# Editing a minibinder against a bacterial cupin protein

The target is a bacterial cupin type-2 domain-containing protein.

Target sequence: MKDNIFSNTPSLITGEIFSELLKCRNVVIQKIVSSDKPDHIIYNQPQDEWVILLQGKATLQLENNIINLTSGDYLFIPANTCHQVTKTSTNPYCIWLAVHINPED

Starting binder sequence: LPEWQIQLAELYEEYKDQDEKVGAILREALASLRSPDFDKQEFVRMLREAINSSGSLPPEFPERLIAIKERAIEQFNAQQ

Computed backbone of the complex, before any changes:
Amino acid sequence: MKDNIFSNTPSLITGEIFSELLKCRNVVIQKIVSSDKPDHIIYNQPQDEWVILLQGKATLQLENNIINLTSGDYLFIPANTCHQVTKTSTNPYCIWLAVHINPED
Amino acid sequence: LPEWQIQLAELYEEYKDQDEKVGAILREALASLRSPDFDKQEFVRMLREAINSSGSLPPEFPERLIAIKERAIEQFNAQQ
Repeated sequence: MKDNIFSNTPSLITGEIFSELLKCRNVVIQKIVSSDKPDHIIYNQPQDEWVILLQGKATLQLENNIINLTSGDYLFIPANTCHQVTKTSTNPYCIWLAVHINPED
Repeated sequence: LPEWQIQLAELYEEYKDQDEKVGAILREALASLRSPDFDKQEFVRMLREAINSSGSLPPEFPERLIAIKERAIEQFNAQQ
């Protein structure tokens, strides 16, 4: 089924909304819509993650590195690497596509 | 017991009958705190969902829950 990642963007007050676009084997692909009040939780997940910012501007801390992102920027976050979204824009809100790759046995 | 956990339980009891979806989310979030498989990221996600689904509730509800969420995140980050 064809769809558009920019369609039907939900309204939100805080944090992020994650929507699963695909789960196939050990890969999960998600749409993420950010408010201007990102949750400052430090993530440290067992999945490798590839993420692209499709719309907006954001700041991400990857361990000790501060990374400023604009639309079209992408990066790879290896498994078990602490990271945190510290700033996200309004007008437009950030829309991300994230690919999480679970470890295989 | 941290103050924010007491506040979360109080908020749930006060609002659980005013919105069925939000009440169910808060009940699950509270239950997860006692689970040996507690997942702090999922807990924060549940609070986020409750806040963002609270359009039918008085404005003090999302304000209180945002404050609780921020306190929880501070505690979780301090444990890293």

Every structure and binding outcome here is a prediction drawn from a computed interface, not a measurement.

## Round 1: I73->Y/N77->T

Both edits fall on the binder's helix 4. I73 rests against target D39 and I41, while N77 hydrogen-bonds to the backbone of target H40 and I42 and also lies against I42.

The variant is expected to be a weaker binder, so the starting design remains the template. The model cannot place the variant reliably. Tyrosine may be too bulky for the isoleucine's space, and threonine may be too short to replace the asparagine's bonds.

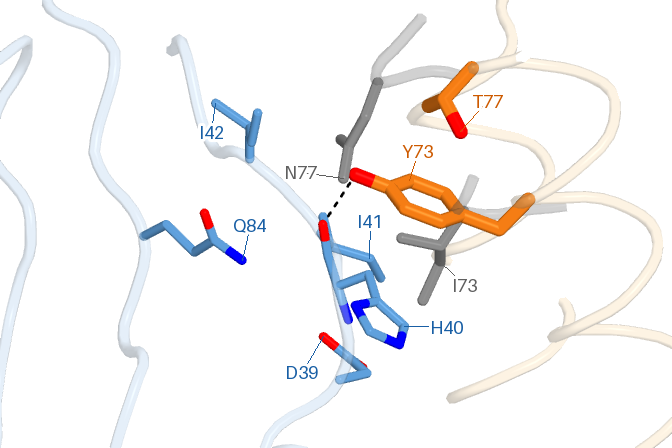
I73->Y/N77->T near target D39, H40, I41 and I42, with old side chains in gray, new ones in orange and target residues in blue. These views use one predicted model apiece and draw its polar contacts as dashes; the text goes by what most predictions agree on, which may be fewer bonds.

## Round 2: N52->L/N77->S

Binder N52, on helix 3, touches target L12 and hydrogen-bonds to the backbone of target I13 and T14. Binder N77 holds the target backbone at H40 and I42.

By the model, this design is less likely to bind, and its placement is uncertain. Leucine's side chain cannot form hydrogen bonds and serine has less reach than asparagine, so both backbone attachments may suffer.

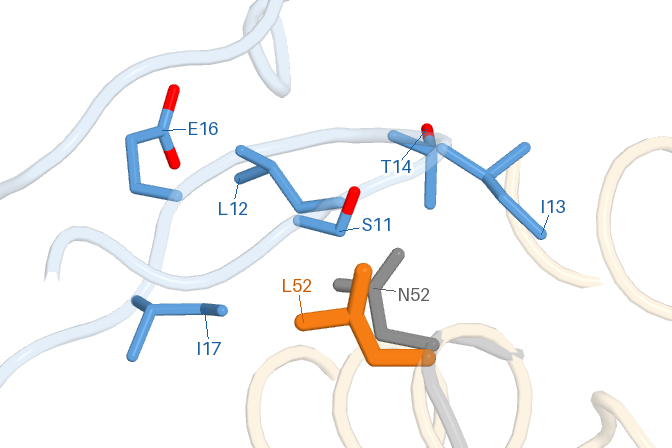
N52->L, overlaid on the template's pose, beside target L12, I13 and T14.

## Round 3: Q41->K/I51->M

On the binder's helix 3, Q41 lies against target Y43, and I51 against target I13 and T14.

Weaker binding is expected, and the template stays. No dependable complex emerges. Lysine adds a charge and methionine replaces a branched side chain with a more flexible one, and either could unsettle the fit.

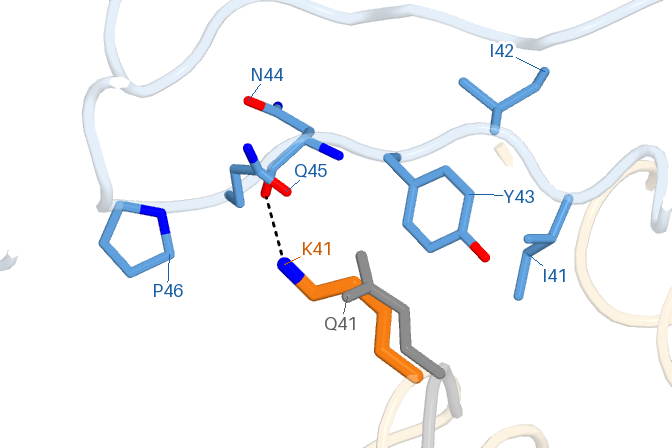
Q41->K near target I42, Y43 and N44.

## Round 4: L1->S/Q41->N

L1, at the binder's N terminus, has no lasting contact with the target. Binder Q41 touches target Y43.

This variant is expected to be a much stronger binder, and it becomes the template with both edits. S1 still makes no steady contact, and N41 still meets target Y43. The shorter amide may sit against the ring with less flexibility to lose, but the contacts do not explain so large a gain, and neither edit is tested alone.

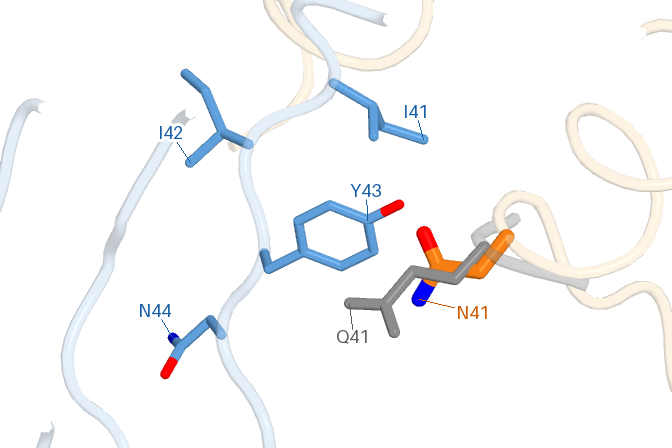
Q41->N beside target Y43, with I41, I42 and N44 nearby.

## Round 5: N52->M/P62->F

Binder N52 touches target L12 and bonds to the target backbone at I13 and T14. P62, on the binder's helix 4, only grazes target I13.

The model rates the pair less likely to bind than the new template. M52 keeps the contact with target L12 but loses the hydrogen bonds, and F62 finds no stable partner. Hydrophobic contact at position 52 seems a poor substitute for those bonds, though removing the proline could also matter.

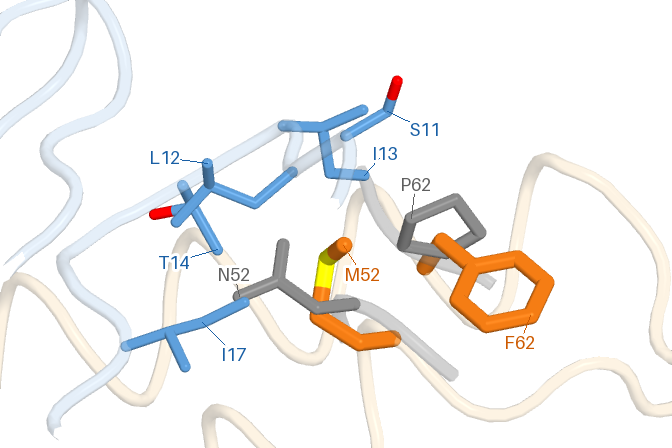
N52->M/P62->F with target L12, I13 and T14.

## Round 6: V44->W/K69->Y

V44, on binder helix 3, touches target I41. K69, on helix 4, lies against target T14 and D39, hydrogen-bonding to the first and forming a salt bridge with the second.

A much weaker binder is expected, with no reliable pose. Tyrosine lacks the positive charge that pairs with target D39, and tryptophan may crowd a space that holds a small valine.

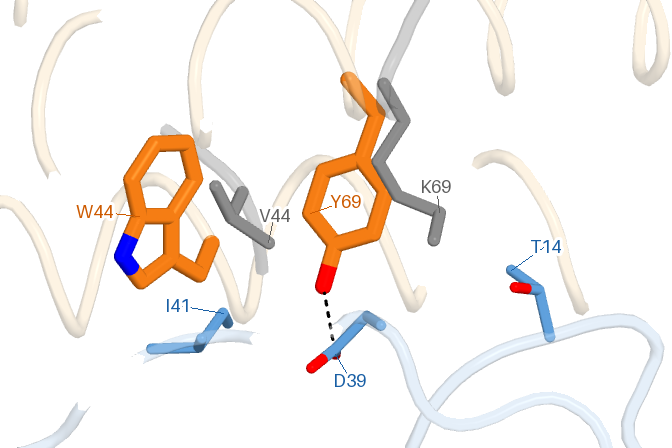
V44->W/K69->Y around target T14, D39 and I41.

## Round 7: N41->I/R48->Y

Binder N41 contacts target Y43. Farther along helix 3, R48 lies across target G15, E16 and D39, with a hydrogen bond to the E16 backbone and a salt bridge to D39.

Binding is far less likely by the model, which settles on no clear arrangement. Both new side chains are more hydrophobic, and a rigid ring at position 48 may fit poorly between the target's acidic residues.

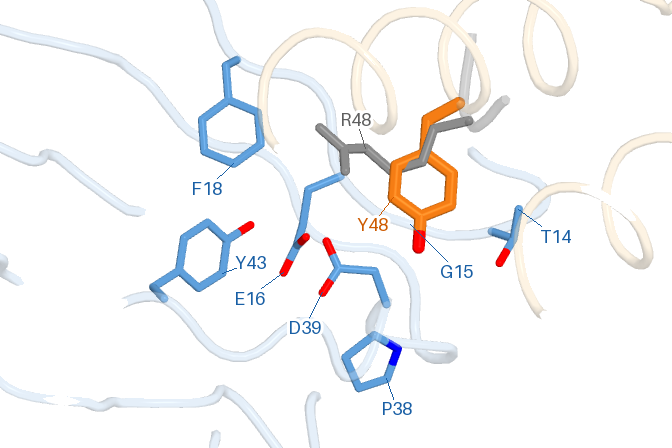
R48->Y among target G15, E16, F18 and D39.

## Round 8: K40->Y/I73->H

Binder K40, on helix 3, and I73, on helix 4, both touch target I41. I73 also meets target D39.

The result is expected to be a much weaker binder. Its position on the target is unresolved, but rings may fit around target I41 less well than the aliphatic chains they replace.

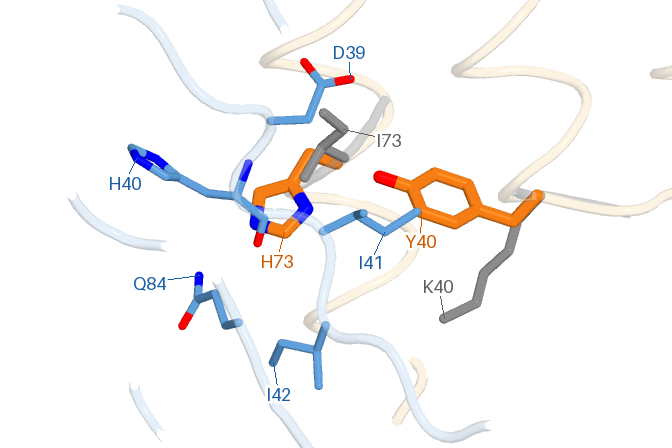
K40->Y/I73->H, overlaid on the template's pose, near target D39, H40, I41 and I42.

## Round 9: N52->D/I73->G

Binder N52 bonds to the backbone of target I13 and T14, while binder I73 covers target D39 and I41.

The model finds this variant far less likely to bind and cannot dock it convincingly. Aspartate resembles asparagine in shape, but it is charged and lacks the amide's hydrogen-bond donor. Glycine removes the side chain at position 73 and may also loosen helix 4.

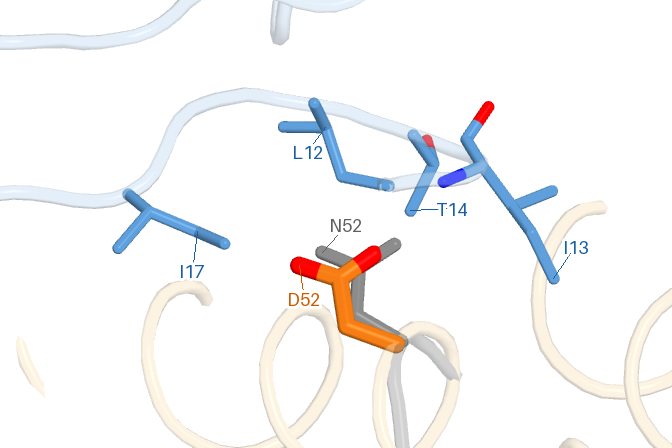
N52->D, superimposed on the template's pose, beside target L12, I13 and T14.

## Round 10: N52->F/K69->H

Binder N52 and K69 both hydrogen-bond to target T14. N52 also bonds to the backbone of target I13, and K69 pairs with target D39.

Much weaker binding is expected, and no trustworthy pose appears. Phenylalanine has no polar group, and histidine is shorter than lysine and mostly neutral, so the polar network around target T14 probably breaks down.

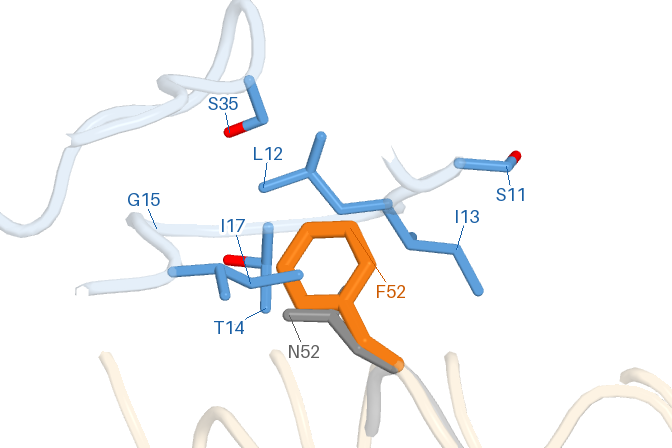
N52->F, overlaid on the template's pose, near target L12, I13, T14 and I17.

## Round 11: R34->S/R48->N

R34, on binder helix 2, makes no persistent target contact. Binder R48 spans target G15, E16 and D39, bonding to the E16 backbone and forming a salt bridge with D39.

By the model, this design is far more likely to bind, and both edits enter the template. S34 has no steady contact either, while N48 trades the arginine's interactions for a hydrogen bond to target D39. Elsewhere, binder R45 now meets target F18, binder V44 leaves target I41, and binder K69 stops packing against target T14 but keeps its hydrogen bond.

A compact amide may let helix 3 settle more favorably, although the edit at position 34 could contribute. A residue with many contacts can still be worth replacing.

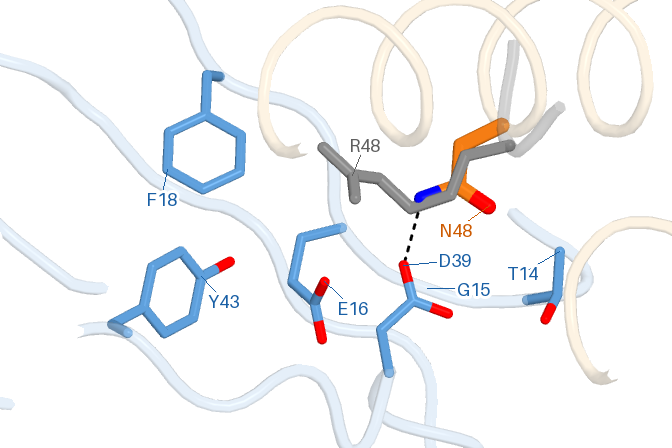
R48->N with target G15, E16, F18 and D39.

## Round 12: I51->L/Q80->M

Binder I51 sits against target I13 and T14. Q80, at the binder's C terminus, touches target I42.

The variant is expected to be a weaker binder than the updated template. L51 keeps the same partners, M80 reaches target N44 as well as I42, and binder N52 gains a contact with target I17. These contacts do not account for the decline.

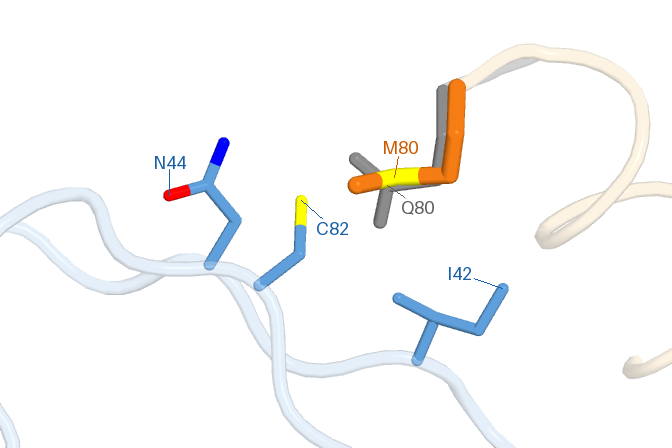
Q80->M near target I42, N44 and C82.

## Round 13: P58->D/N77->Q

P58 lies in a binder loop with no regular target contact. Binder N77 bonds to the backbone of target H40 and I42 and rests against I42.

Modeled binding becomes far less likely. D58 finds no steady partner, and Q77 retains only the bond to target H40. Binder K40 loses its hold on target I41 and I42, and binder Q80 leaves I42, although binder V44 regains I41. Glutamine's extra methylene may push this end of the interface out of register, and losing the proline may also loosen the loop.

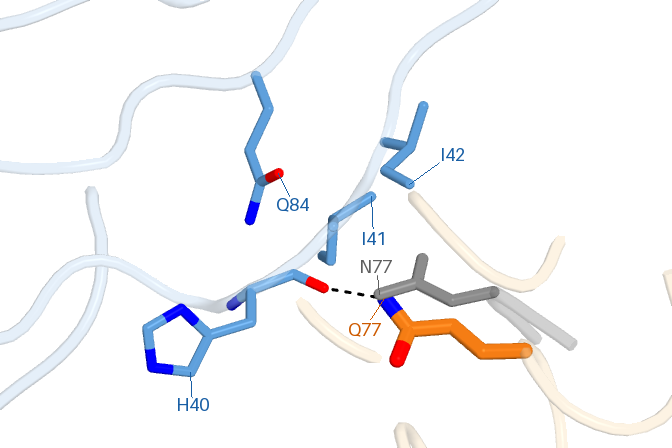
N77->Q beside target H40, I41, I42 and Q84.

## Round 14: N48->R/N77->L

Binder N48 hydrogen-bonds to target D39, and binder N77 to the target backbone at H40 and I42.

This pair is expected to give a much weaker binder, and its pose is uncertain. Restoring arginine may undo some of the gain from round 11. Earlier templates dock with R48, however, which suggests that leucine's inability to make the side-chain hydrogen bonds also matters.

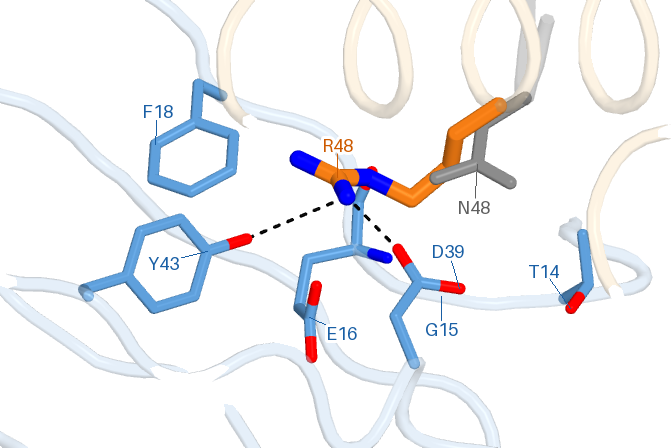
N48->R among target G15, E16, F18 and D39.

## Round 15: R45->K/I73->V

R45, on binder helix 3, leans on target F18. Binder I73 touches target D39 and I41.

The model judges the design far less likely to bind. K45 still meets target F18, while V73 keeps target I41 but loses D39, which binder V44 now touches. Valine may leave a gap, and lysine may cover the aromatic ring less well than arginine's flat guanidinium group. Even conservative edits can be costly together.

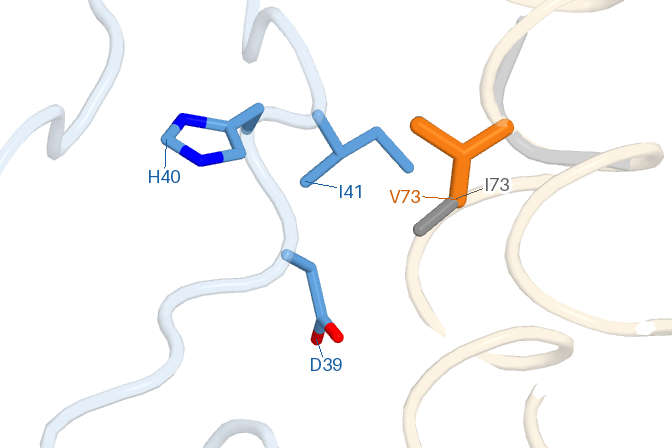
I73->V next to target D39, H40 and I41.

## Round 16: N41->T/I66->S

Binder N41 rests on target Y43, and I66, on binder helix 4, on target T14.

Expected binding is much weaker. T41 keeps target Y43, but S66 has no lasting contact. Binder K40 also loses its bond to the backbone of target I42, while binder V44 picks up target D39. Serine is probably too small to reach target T14, and threonine's branch may shift helix 3.

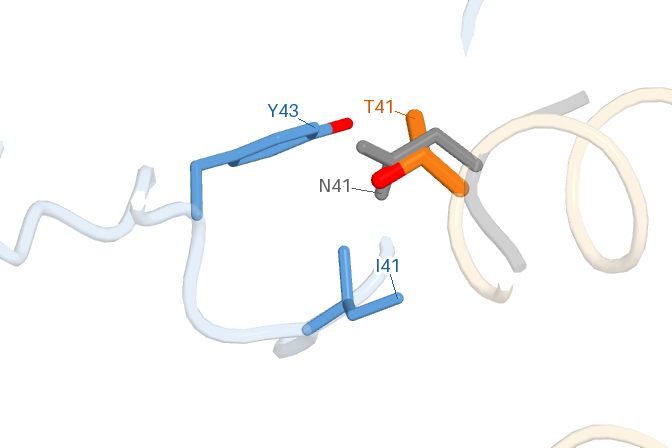
N41->T beside target I41 and Y43.

## Round 17: N41->E/N77->R

Binder N41 touches target Y43, while binder N77 bridges the backbone of target H40 and I42.

By the model, the variant is far less likely to bind, so the template is unchanged. E41 keeps target Y43 and adds a bond to the backbone of target N44. R77 bonds to target Q84 and the H40 backbone, and it still touches I42 but no longer bonds to it. Binder V44 and N52 gain target I41 and I17 respectively, while binder K40 and Q80 both let go of target I42. As in round 13, a longer residue at position 77 may disrupt the hold on target I42, and the added contacts apparently fail to compensate.

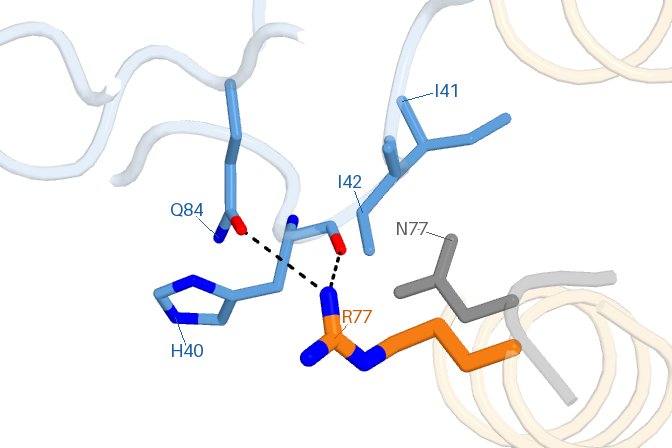
N77->R near target H40, I42 and Q84.

## The final design

The best design is the template from round 11, carrying L1->S/R34->S/Q41->N/R48->N. It is expected to be a much stronger binder than the starting design, and its interface is predicted with confidence.

Final binder sequence: SPEWQIQLAELYEEYKDQDEKVGAILREALASLSSPDFDKNEFVRMLNEAINSSGSLPPEFPERLIAIKERAIEQFNAQQ

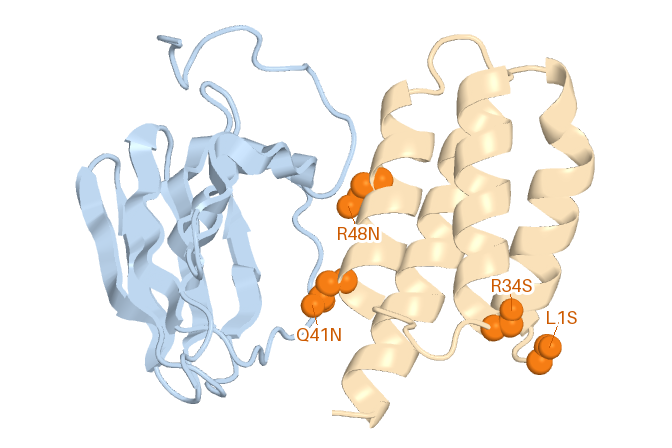
The whole final complex, with the target in pale blue, the binder in pale orange and the side chains that differ from the start as orange spheres.

## What this target wants from a binder

The predictions favor short amides facing the exposed backbone of two target loops: binder N52 at target I13 and T14, and binder N77 at target H40 and I42. Every variant that replaces either is predicted to bind less well. The favored design also has asparagine at binder position 41, against target Y43, and at position 48, bonded to target D39. Binder K69 supplies a positive charge for D39 and a hydrogen bond to target T14.

Around these polar contacts, the model favors isoleucine at binder positions 51, 66 and 73, covering target I13, T14, D39 and I41. Long side chains complete the interface, with binder R45 on target F18, K40 on target I41 and I42, and Q80 on target I42.

Because all edits come in pairs, these preferences are inferences. The predictions argue against putting aromatic rings at the interface, shrinking the isoleucines, or trading bonds to the target's I42 backbone for extra contacts elsewhere.